# Mutations in an antibody Fv against a Chitinophagaceae RNA-binding protein

The binder covers a surface of helices, strands and connecting loops, where aromatic side chains lie beside polar groups and accessible backbone. This surface belongs to an RNA-binding protein from Chitinophagaceae, and the sequence used may be just one of its domains. Every structure and binding effect described here is predicted by computation, not measured.

Target: MNIKVSNLNRLTTVQHLLNLFVPFGVVQSVKIVKKDITGRSQGTGYVKMDRFSGNSAINGLNYFRFMNFYIEVSEAPM

Starting design: VH: EVQLQQSGPELVKPGASVKISCKASGYGSTQGDINWMKQSPEKSLEWIGEIDISDGKTTDNQKFKAKATLTVDKSSSTAYMQLKSLTSEDSAVYYCARNLGRYWGQGTSVTVSS VL: DIVLTQSPASLAVSLGQRATISCRASESLVSNGKNRLQWYQQKPGQPPKVLIYAASKLESGVPARFSGSGSGTDFSLNIHPVEEDDIAMYFCQQNATERFTFGGGTKLEIK

The predicted pose of the binder on its target:
């Protein structure tokens, strides 16, 4: 399943996001979306996990306070 | 499996202080938010403040700044709220919550009797 | 602080009918493109339970007869069809700012 994470602190790295999700299961991939040619983070990331681990992560992490922001975690359409 | 366990009911005299605990368990118990709410009988909820478990930083409602002090013991994943100089107006049920109110403790009843 | 005004204060509805509860905010609850409003159900002796987040999104495990709508400053909670298990207090809450506030609550009864 593909998981969308939004309202991330702009300082959140791939490693931060990986560490956040690993307690729920095997993380297949992690990426942070860049807005433009500057490479600056848009506060959005994507995590791929199996469906069981991904549903557990969504339940545990939706509205979790991470790096001073309440993050939003949901299943992405694609 | 995120859970919040609060300390038991308190019956106290006016002028006393009380310290309510809220132990977090499950994922993320060493970080994240604890929000505190007051609910007087037959009344809506009032937000008291928020504490970050990882660094102990607070955001306080000014109405409660002189009344309530929020602290945390990260090693036990336990947040505390101390209420001081108690009056009958402080009689209420106090709740802790995480993930913006997606998880709540069971509540702690505080009764201030004259 | 953002003031939330709920109406009505109490509501009596027949089983199987629709209950509608209004929440009006003193200023817009839009933050980062989302309406930052939650709806809670509270039964006697229990903590509040979230039903709806982001104004219209159903919390996991909440029956589909609950729905939320509205944007900006005007929001509604709908319960259709009303069941006996829905007898409770209902609150709206904003998290558009760091200083959370709650509506005054609505008591739902079966007539």
């Amino acid at each position: 399943m593909n998981i969308k994470v939004s309202n991330l602190n702009r300082l959140t790295t791939v490693q931060h996001l990986l560490n956040l999700f690993v307690p729920f299961g095997v993380v297949q991939s992690v990426k942070i979306v860049k807005k433009d040619i500057t490479g600056r983070s848009q506060g959005t990331g994507y995590v791929k996990m199996d469906r069981f681990s991904g549903n557990s992560a969504i339940n545990g992490l939706n509205y979790f306070r991470f790096m001073n922001f309440y993050i939003e975690v949901s299943e992405a359409p694609m | 499996e995120v859970q919040l366990q609060q300390s038991g009911p308190e019956l106290v005299k006016p002028g006393a202080s009380v310290k309510i605990s809220c132990k977090a368990s499950g994922y993320g118990s060493t970080q994240g938010d604890i929000n505190w709410m007051k609910q007087s009988p037959e009344k809506s909820l009032e937000w008291i403040g928020e504490i970050d478990i990882s660094d102990g930083k607070t955001t306080d409602n000014q109405k409660f700044k002189a009344k309530a002090t929020l602290t945390v013991d990260k090693s036990s994943s336990t947040a505390y709220m101390q209420l001081k100089s108690l009056t009958s107006e402080d009689s209420a049920v106090y709740y802790c919550a995480r993930n913006l109110g997606r998880y709540w403790g069971q509540g702690t009843s505080v009764t201030v009797s004259s | 602080d953002i003031v939330l005004t709920q109406s009505p204060a109490s509501l009596a509805v027949s089983l199987g009918q629709r209950a509608t509860i209004s929440c009006r905010a003193s200023e817009s609850l839009v933050s980062n493109g989302k309406n930052r409003l939650q709806w809670y159900q509270q039964k006697p002796g229990q903590p509040p339970k979230v039903l709806i987040y982001a104004a219209s999104k159903l919390e996991s495990g909440v029956p589909a007869r609950f729905s939320g709508s509205g944007s900006g400053t005007d929001f509604s909670l709908n319960i259709h069809p009303v069941e006996e298990d829905d007898i409770a207090m209902y609150f709206c809450q904003q998290n558009a700012t760091e200083r959370f506030t709650f509506g005054g609550g609505t008591k739902l009864e079966i007539k």

HC and LC denote the binder's heavy and light chains, each numbered sequentially. Each trial tests a mutation on the running best, initially the starting design.

## Trial 1: LC tyrosine 53 to serine

Mutating LC tyrosine 53 to serine leaves the ranking about the same. This framework tyrosine rests against target Tyr63, whereas serine hydrogen-bonds to it. Elsewhere, HC Glu50 loses its hydrogen bond to target Tyr70, HC Asn99 its packing with target Phe64, and HC Arg102 its bond to the target Asn59 backbone. The new bond may offset these losses, but the starting design remains the running best.

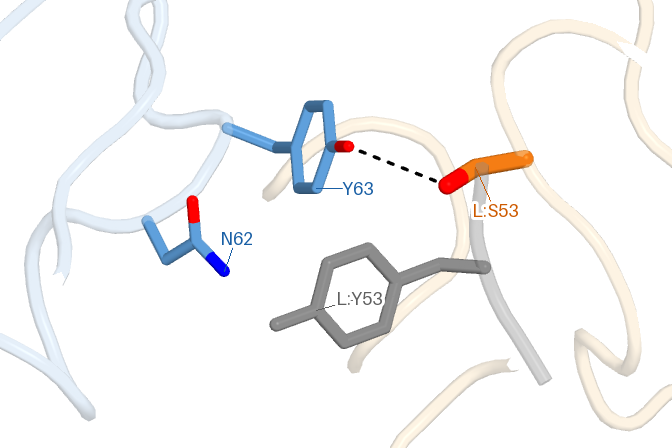
LC tyrosine 53 to serine beside target Asn62 and Tyr63, with the old side chain gray, the new one orange and target residues blue. Dashes in these pictures mark polar contacts in a single prediction; a bond that most other predictions lack is treated as absent in the text.

## Trial 2: HC arginine 98 to glutamine

With HC arginine 98 changed to glutamine, the design ranks far worse. The arginine, at the base of CDR-H3, only grazes target Phe64, yet the variant has no reliably predicted binding mode. So marginal a contact does not explain the drop; the arginine may instead support the loop's shape.

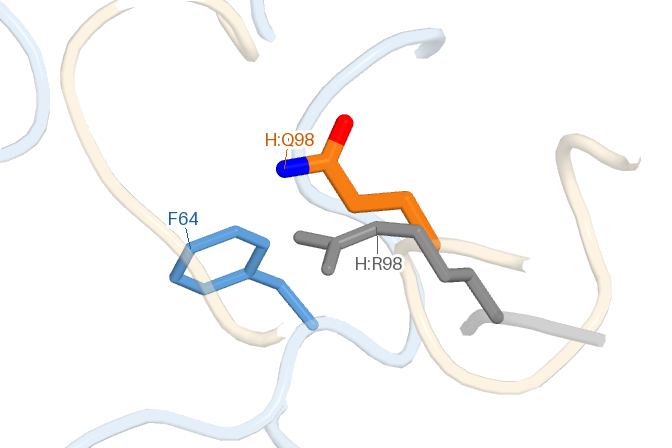
HC arginine 98 to glutamine, with target Phe64.

## Trial 3: LC phenylalanine 100 to glutamate

Changing LC phenylalanine 100 to glutamate makes predicted affinity much lower. The CDR-L3 ring lies against target Tyr70, and with glutamate the complex cannot be modelled with confidence. A carboxylate is costly to bury and is probably a poor substitute beside this aromatic residue.

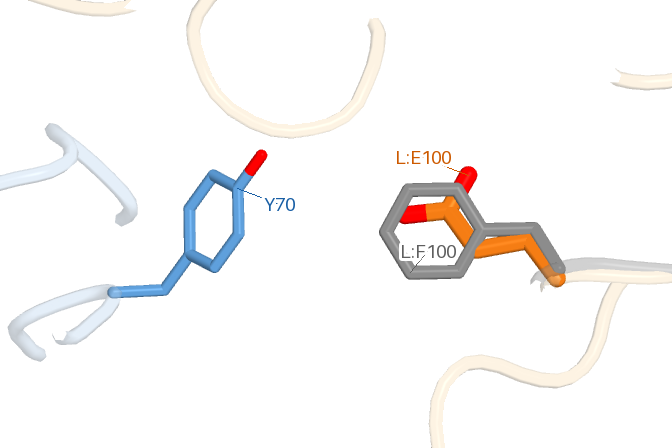
LC phenylalanine 100 to glutamate near target Tyr70, with the variant laid onto the earlier design's pose.

## Trial 4: HC glutamine 31 to leucine

The mutation of HC glutamine 31 to leucine ranks lower. Glutamine reaches from CDR-H1 to target Phe64, while the leucine variant's placement is uncertain. Although leucine is more hydrophobic, its branched shape may fit less well than a flexible chain with a polar tip.

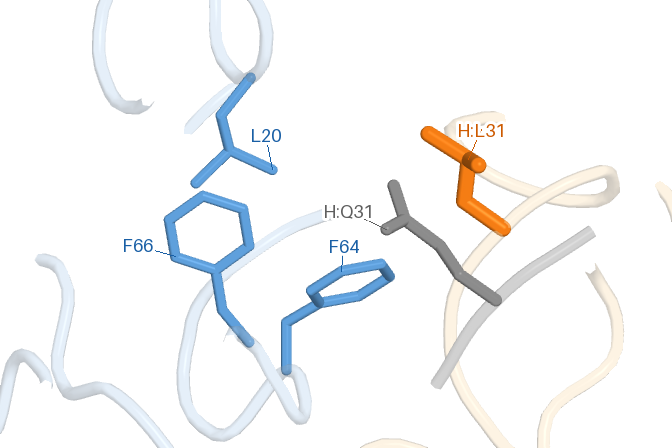
HC glutamine 31 to leucine, with target Leu20, Phe64 and Phe66.

## Trial 5: HC asparagine 99 to alanine

Predicted affinity is lower when HC asparagine 99 becomes alanine. This CDR-H3 asparagine hydrogen-bonds to the backbone of target Gly60 and Asn62 and nestles against target Tyr63 and Phe64. No dependable arrangement emerges for the variant. Alanine removes both the amide and some bulk, so either could matter.

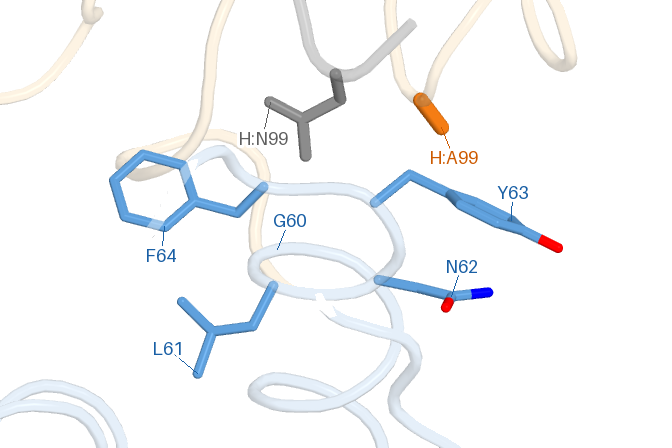
HC asparagine 99 to alanine, beside target Gly60 through Phe64.

## Trial 6: HC leucine 100 to methionine

Exchanging HC leucine 100 for methionine brings no clear change in rank. Both side chains extend from CDR-H3 to meet target Tyr63 and Tyr70, suggesting that these rings accept either shape of medium-sized hydrophobic residue. The running best keeps leucine.

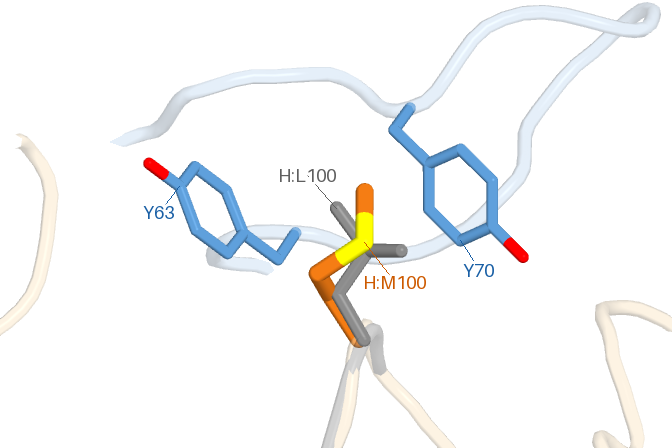
HC leucine 100 to methionine, with target Tyr63 and Tyr70.

## Trial 7: HC asparagine 99 to leucine

The design ranks worse on changing HC asparagine 99 to leucine, and its position on the target becomes unclear. Leucine is close to asparagine in size but has no side-chain group to bond with the backbone of target Gly60 and Asn62. Together with the alanine result, this suggests that filling the space is not enough and the amide matters.

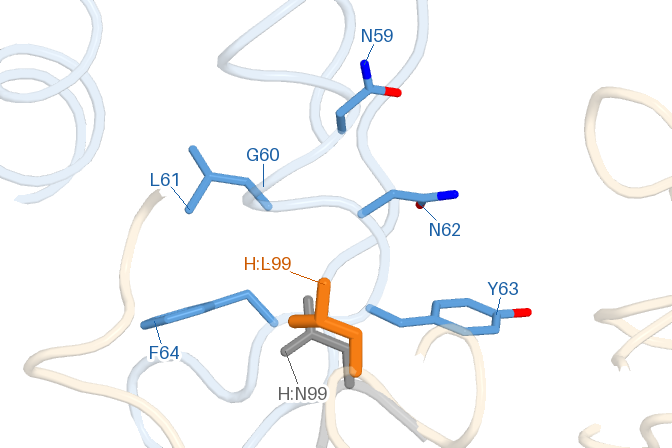
HC asparagine 99 to leucine, beside target Asn59 through Phe64.

## Trial 8: HC arginine 102 to serine

Replacing HC arginine 102 with serine gives a far lower predicted affinity. The CDR-H3 arginine hydrogen-bonds to the backbone of target Asn59 and Asn62 and to the Asn59 side chain, and lies along target Asn62 and Tyr63. The variant yields no trustworthy model of the complex. Serine is presumably too short to span these partners.

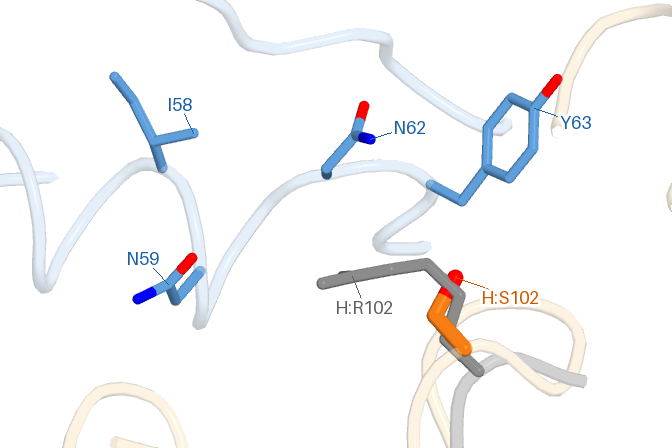
HC arginine 102 to serine, with target Ile58, Asn59, Asn62 and Tyr63.

## Trial 9: HC tyrosine 103 to glutamine

The change from HC tyrosine 103 to glutamine ranks much lower. Tyrosine, at the end of CDR-H3, hydrogen-bonds to the backbone of target Asn59, whereas the variant's docking is unresolved. Glutamine can also form hydrogen bonds, so the ring may be needed for its reach, its rigidity or its support of the loop.

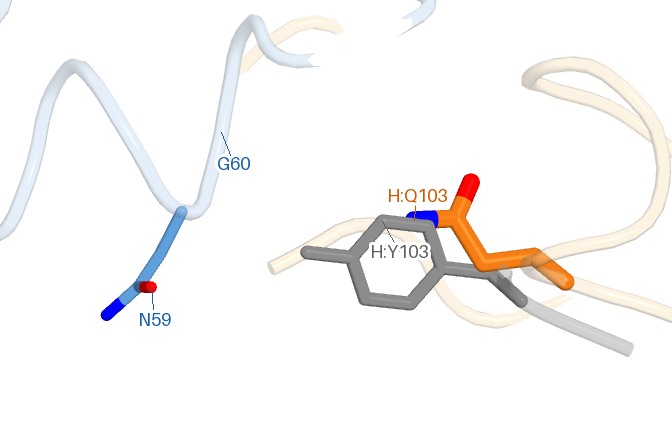
HC tyrosine 103 to glutamine, with target Asn59 and Gly60.

## Trial 10: HC leucine 100 to proline

When HC leucine 100 is mutated to proline, predicted affinity is far lower. Leucine's contact with target Tyr63 and Tyr70 gives way to an uncertain binding mode. Unlike the tolerated methionine, proline has little reach and constrains the backbone, which could also displace its neighbours in CDR-H3.

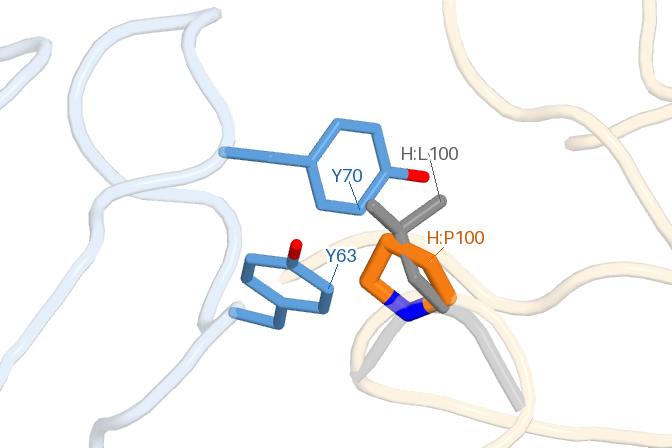
HC leucine 100 to proline near target Tyr63 and Tyr70, with the variant laid onto the earlier design's pose.

## Trial 11: LC tyrosine 53 to leucine

Mutating LC tyrosine 53 to leucine gives a design that ranks better. Both residues sit against target Tyr63, so the contacts alone do not explain the gain. Leucine may fit more comfortably than the larger ring while keeping nonpolar contact that serine lacks. This variant becomes the running best.

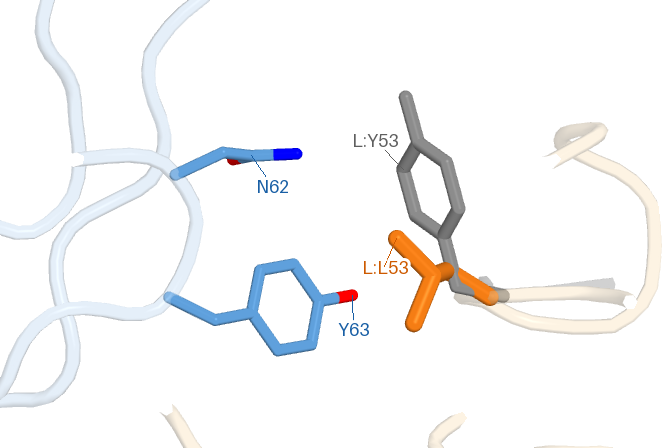
LC tyrosine 53 to leucine, with target Asn62 and Tyr63.

## Trial 12: LC arginine 36 to serine

Predicted affinity is essentially unchanged after mutating LC arginine 36 to serine. The CDR-L1 arginine forms a salt bridge with target Glu72, while serine has no consistent partner. LC Phe100 regains contact with target Tyr70, absent in the running best, but HC Glu50 loses its hydrogen bond to that tyrosine and HC Asp52 its salt bridge with target Arg65. The Arg36 bridge appears dispensable, perhaps because LC Lys34 also pairs with target Glu72. The mutation is not carried forward.

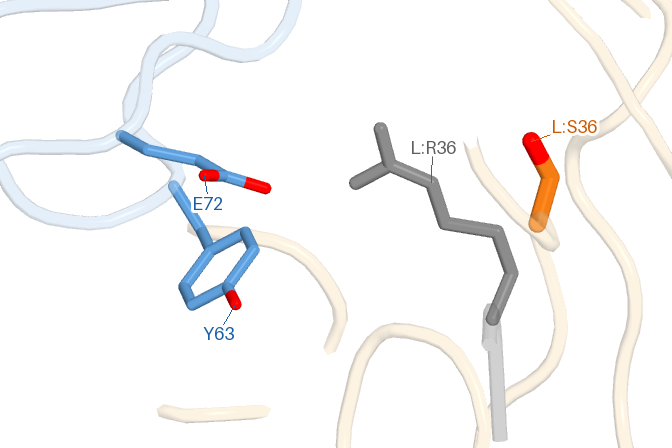
LC arginine 36 to serine, with target Tyr63 and Glu72.

## Trial 13: HC glycine 28 to asparagine

With HC glycine 28 replaced by asparagine, predicted affinity is higher. Glycine in CDR-H1 hardly reaches target Phe64, but asparagine settles against it. The added packing plausibly outweighs the loss of a hydrogen bond between LC Asn32 and target Asn7. The running best now carries HC Asn28 and LC Leu53.

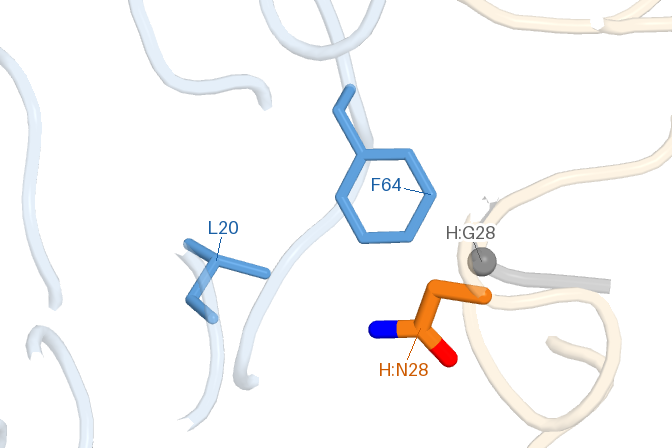
HC glycine 28 to asparagine, with target Leu20 and Phe64.

## Trial 14: HC aspartate 33 to glutamate

Lengthening HC aspartate 33 to glutamate makes the design rank far worse. Either CDR-H1 residue contacts target Arg65 and Tyr70. However, HC Glu50 loses its packing with target Tyr70 and HC Asp52 its salt bridge with target Arg65, while HC Tyr27 gains contact with target Pro23. The extra methylene may crowd this acidic cluster. That bridge was also lost in trial 12 without penalty, so its loss alone is an unlikely explanation.

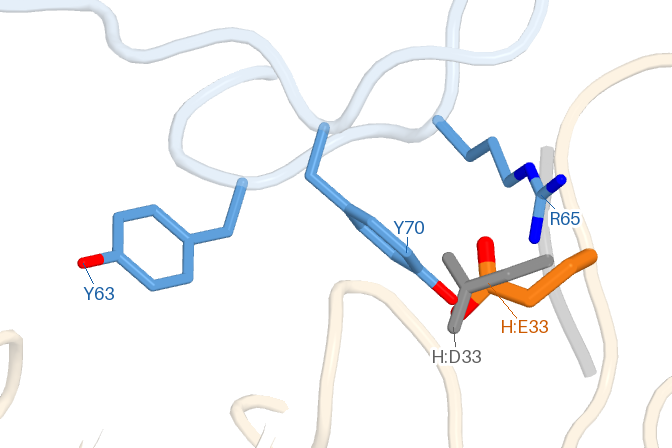
HC aspartate 33 to glutamate, with target Tyr63, Arg65 and Tyr70.

## Trial 15: HC asparagine 99 to phenylalanine

The mutation of HC asparagine 99 to phenylalanine ranks far lower. The ring still meets target Tyr63 and Phe64, but the hydrogen bonds to the backbone of target Gly60 and Asn62 disappear, as does the packing of HC Glu50 with target Tyr70. HC Tyr27 gains contact with target Leu20 and Pro23 and a bond to the Leu20 backbone, evidently without compensating. As with alanine and leucine, the missing amide is the likely cause, perhaps compounded here by bulk.

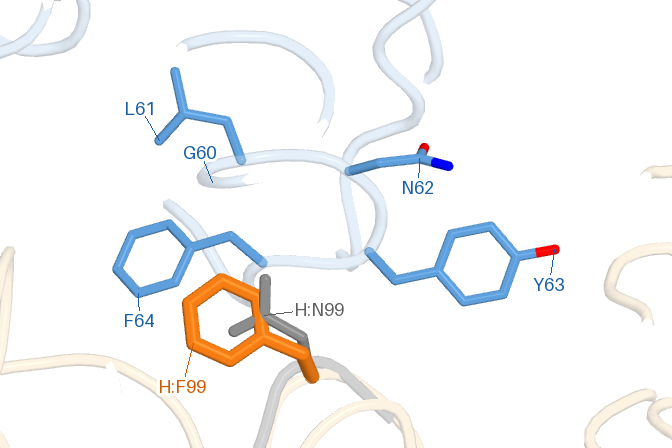
HC asparagine 99 to phenylalanine, beside target Gly60 through Phe64.

## Trial 16: HC tyrosine 27 to proline

Changing HC tyrosine 27 to proline ranks higher. In the running best, this CDR-H1 tyrosine leans only on target Phe24, and proline keeps that contact. HC Arg102 loses its hydrogen bond to the target Asn59 side chain but retains those to the backbone. The contacts do not account for the improvement; proline may stiffen the loop in a favorable shape. The mutation joins the running best.

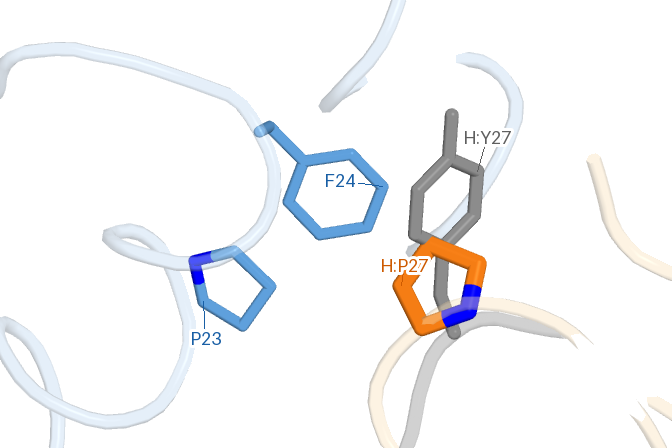
HC tyrosine 27 to proline, with target Pro23 and Phe24.

## The final design

The best design overall combines LC tyrosine 53 to leucine, HC glycine 28 to asparagine and HC tyrosine 27 to proline. It ranks far better than the starting design, and its interface is predicted with confidence.

Final design: VH: EVQLQQSGPELVKPGASVKISCKASGPNSTQGDINWMKQSPEKSLEWIGEIDISDGKTTDNQKFKAKATLTVDKSSSTAYMQLKSLTSEDSAVYYCARNLGRYWGQGTSVTVSS VL: DIVLTQSPASLAVSLGQRATISCRASESLVSNGKNRLQWYQQKPGQPPKVLILAASKLESGVPARFSGSGSGTDFSLNIHPVEEDDIAMYFCQQNATERFTFGGGTKLEIK

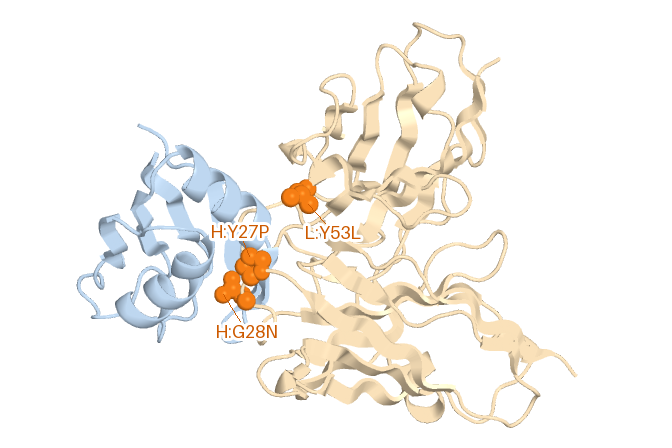
The whole final complex, with the target pale blue, the binder pale orange and the side chains that differ from the start as orange spheres.

## What this target wants from a binder

The predictions favor a CDR-H3 that hydrogen-bonds to the backbone of target Asn59, Gly60 and Asn62, using a compact amide at HC 99, arginine at HC 102 and tyrosine at HC 103. Arginine is also preferred at HC 98, despite its minimal contact.

The target's aromatic residues carry most of the packing. Target Tyr63 and Tyr70 suit leucine or methionine at HC 100, and target Tyr63 also suits leucine at LC 53. Target Phe64 is best served by asparagine at HC 28 and glutamine at HC 31, and target Phe24 by proline at HC 27. Near target Arg65, the predictions favor the short aspartate at HC 33, whereas the salt bridge from LC 36 to target Glu72 appears optional.

They argue against nonpolar side chains at HC 99, proline at HC 100, leucine at HC 31, glutamate at HC 33 or LC 100, and trading the long or aromatic residues at HC 98, 102 and 103 for smaller polar ones.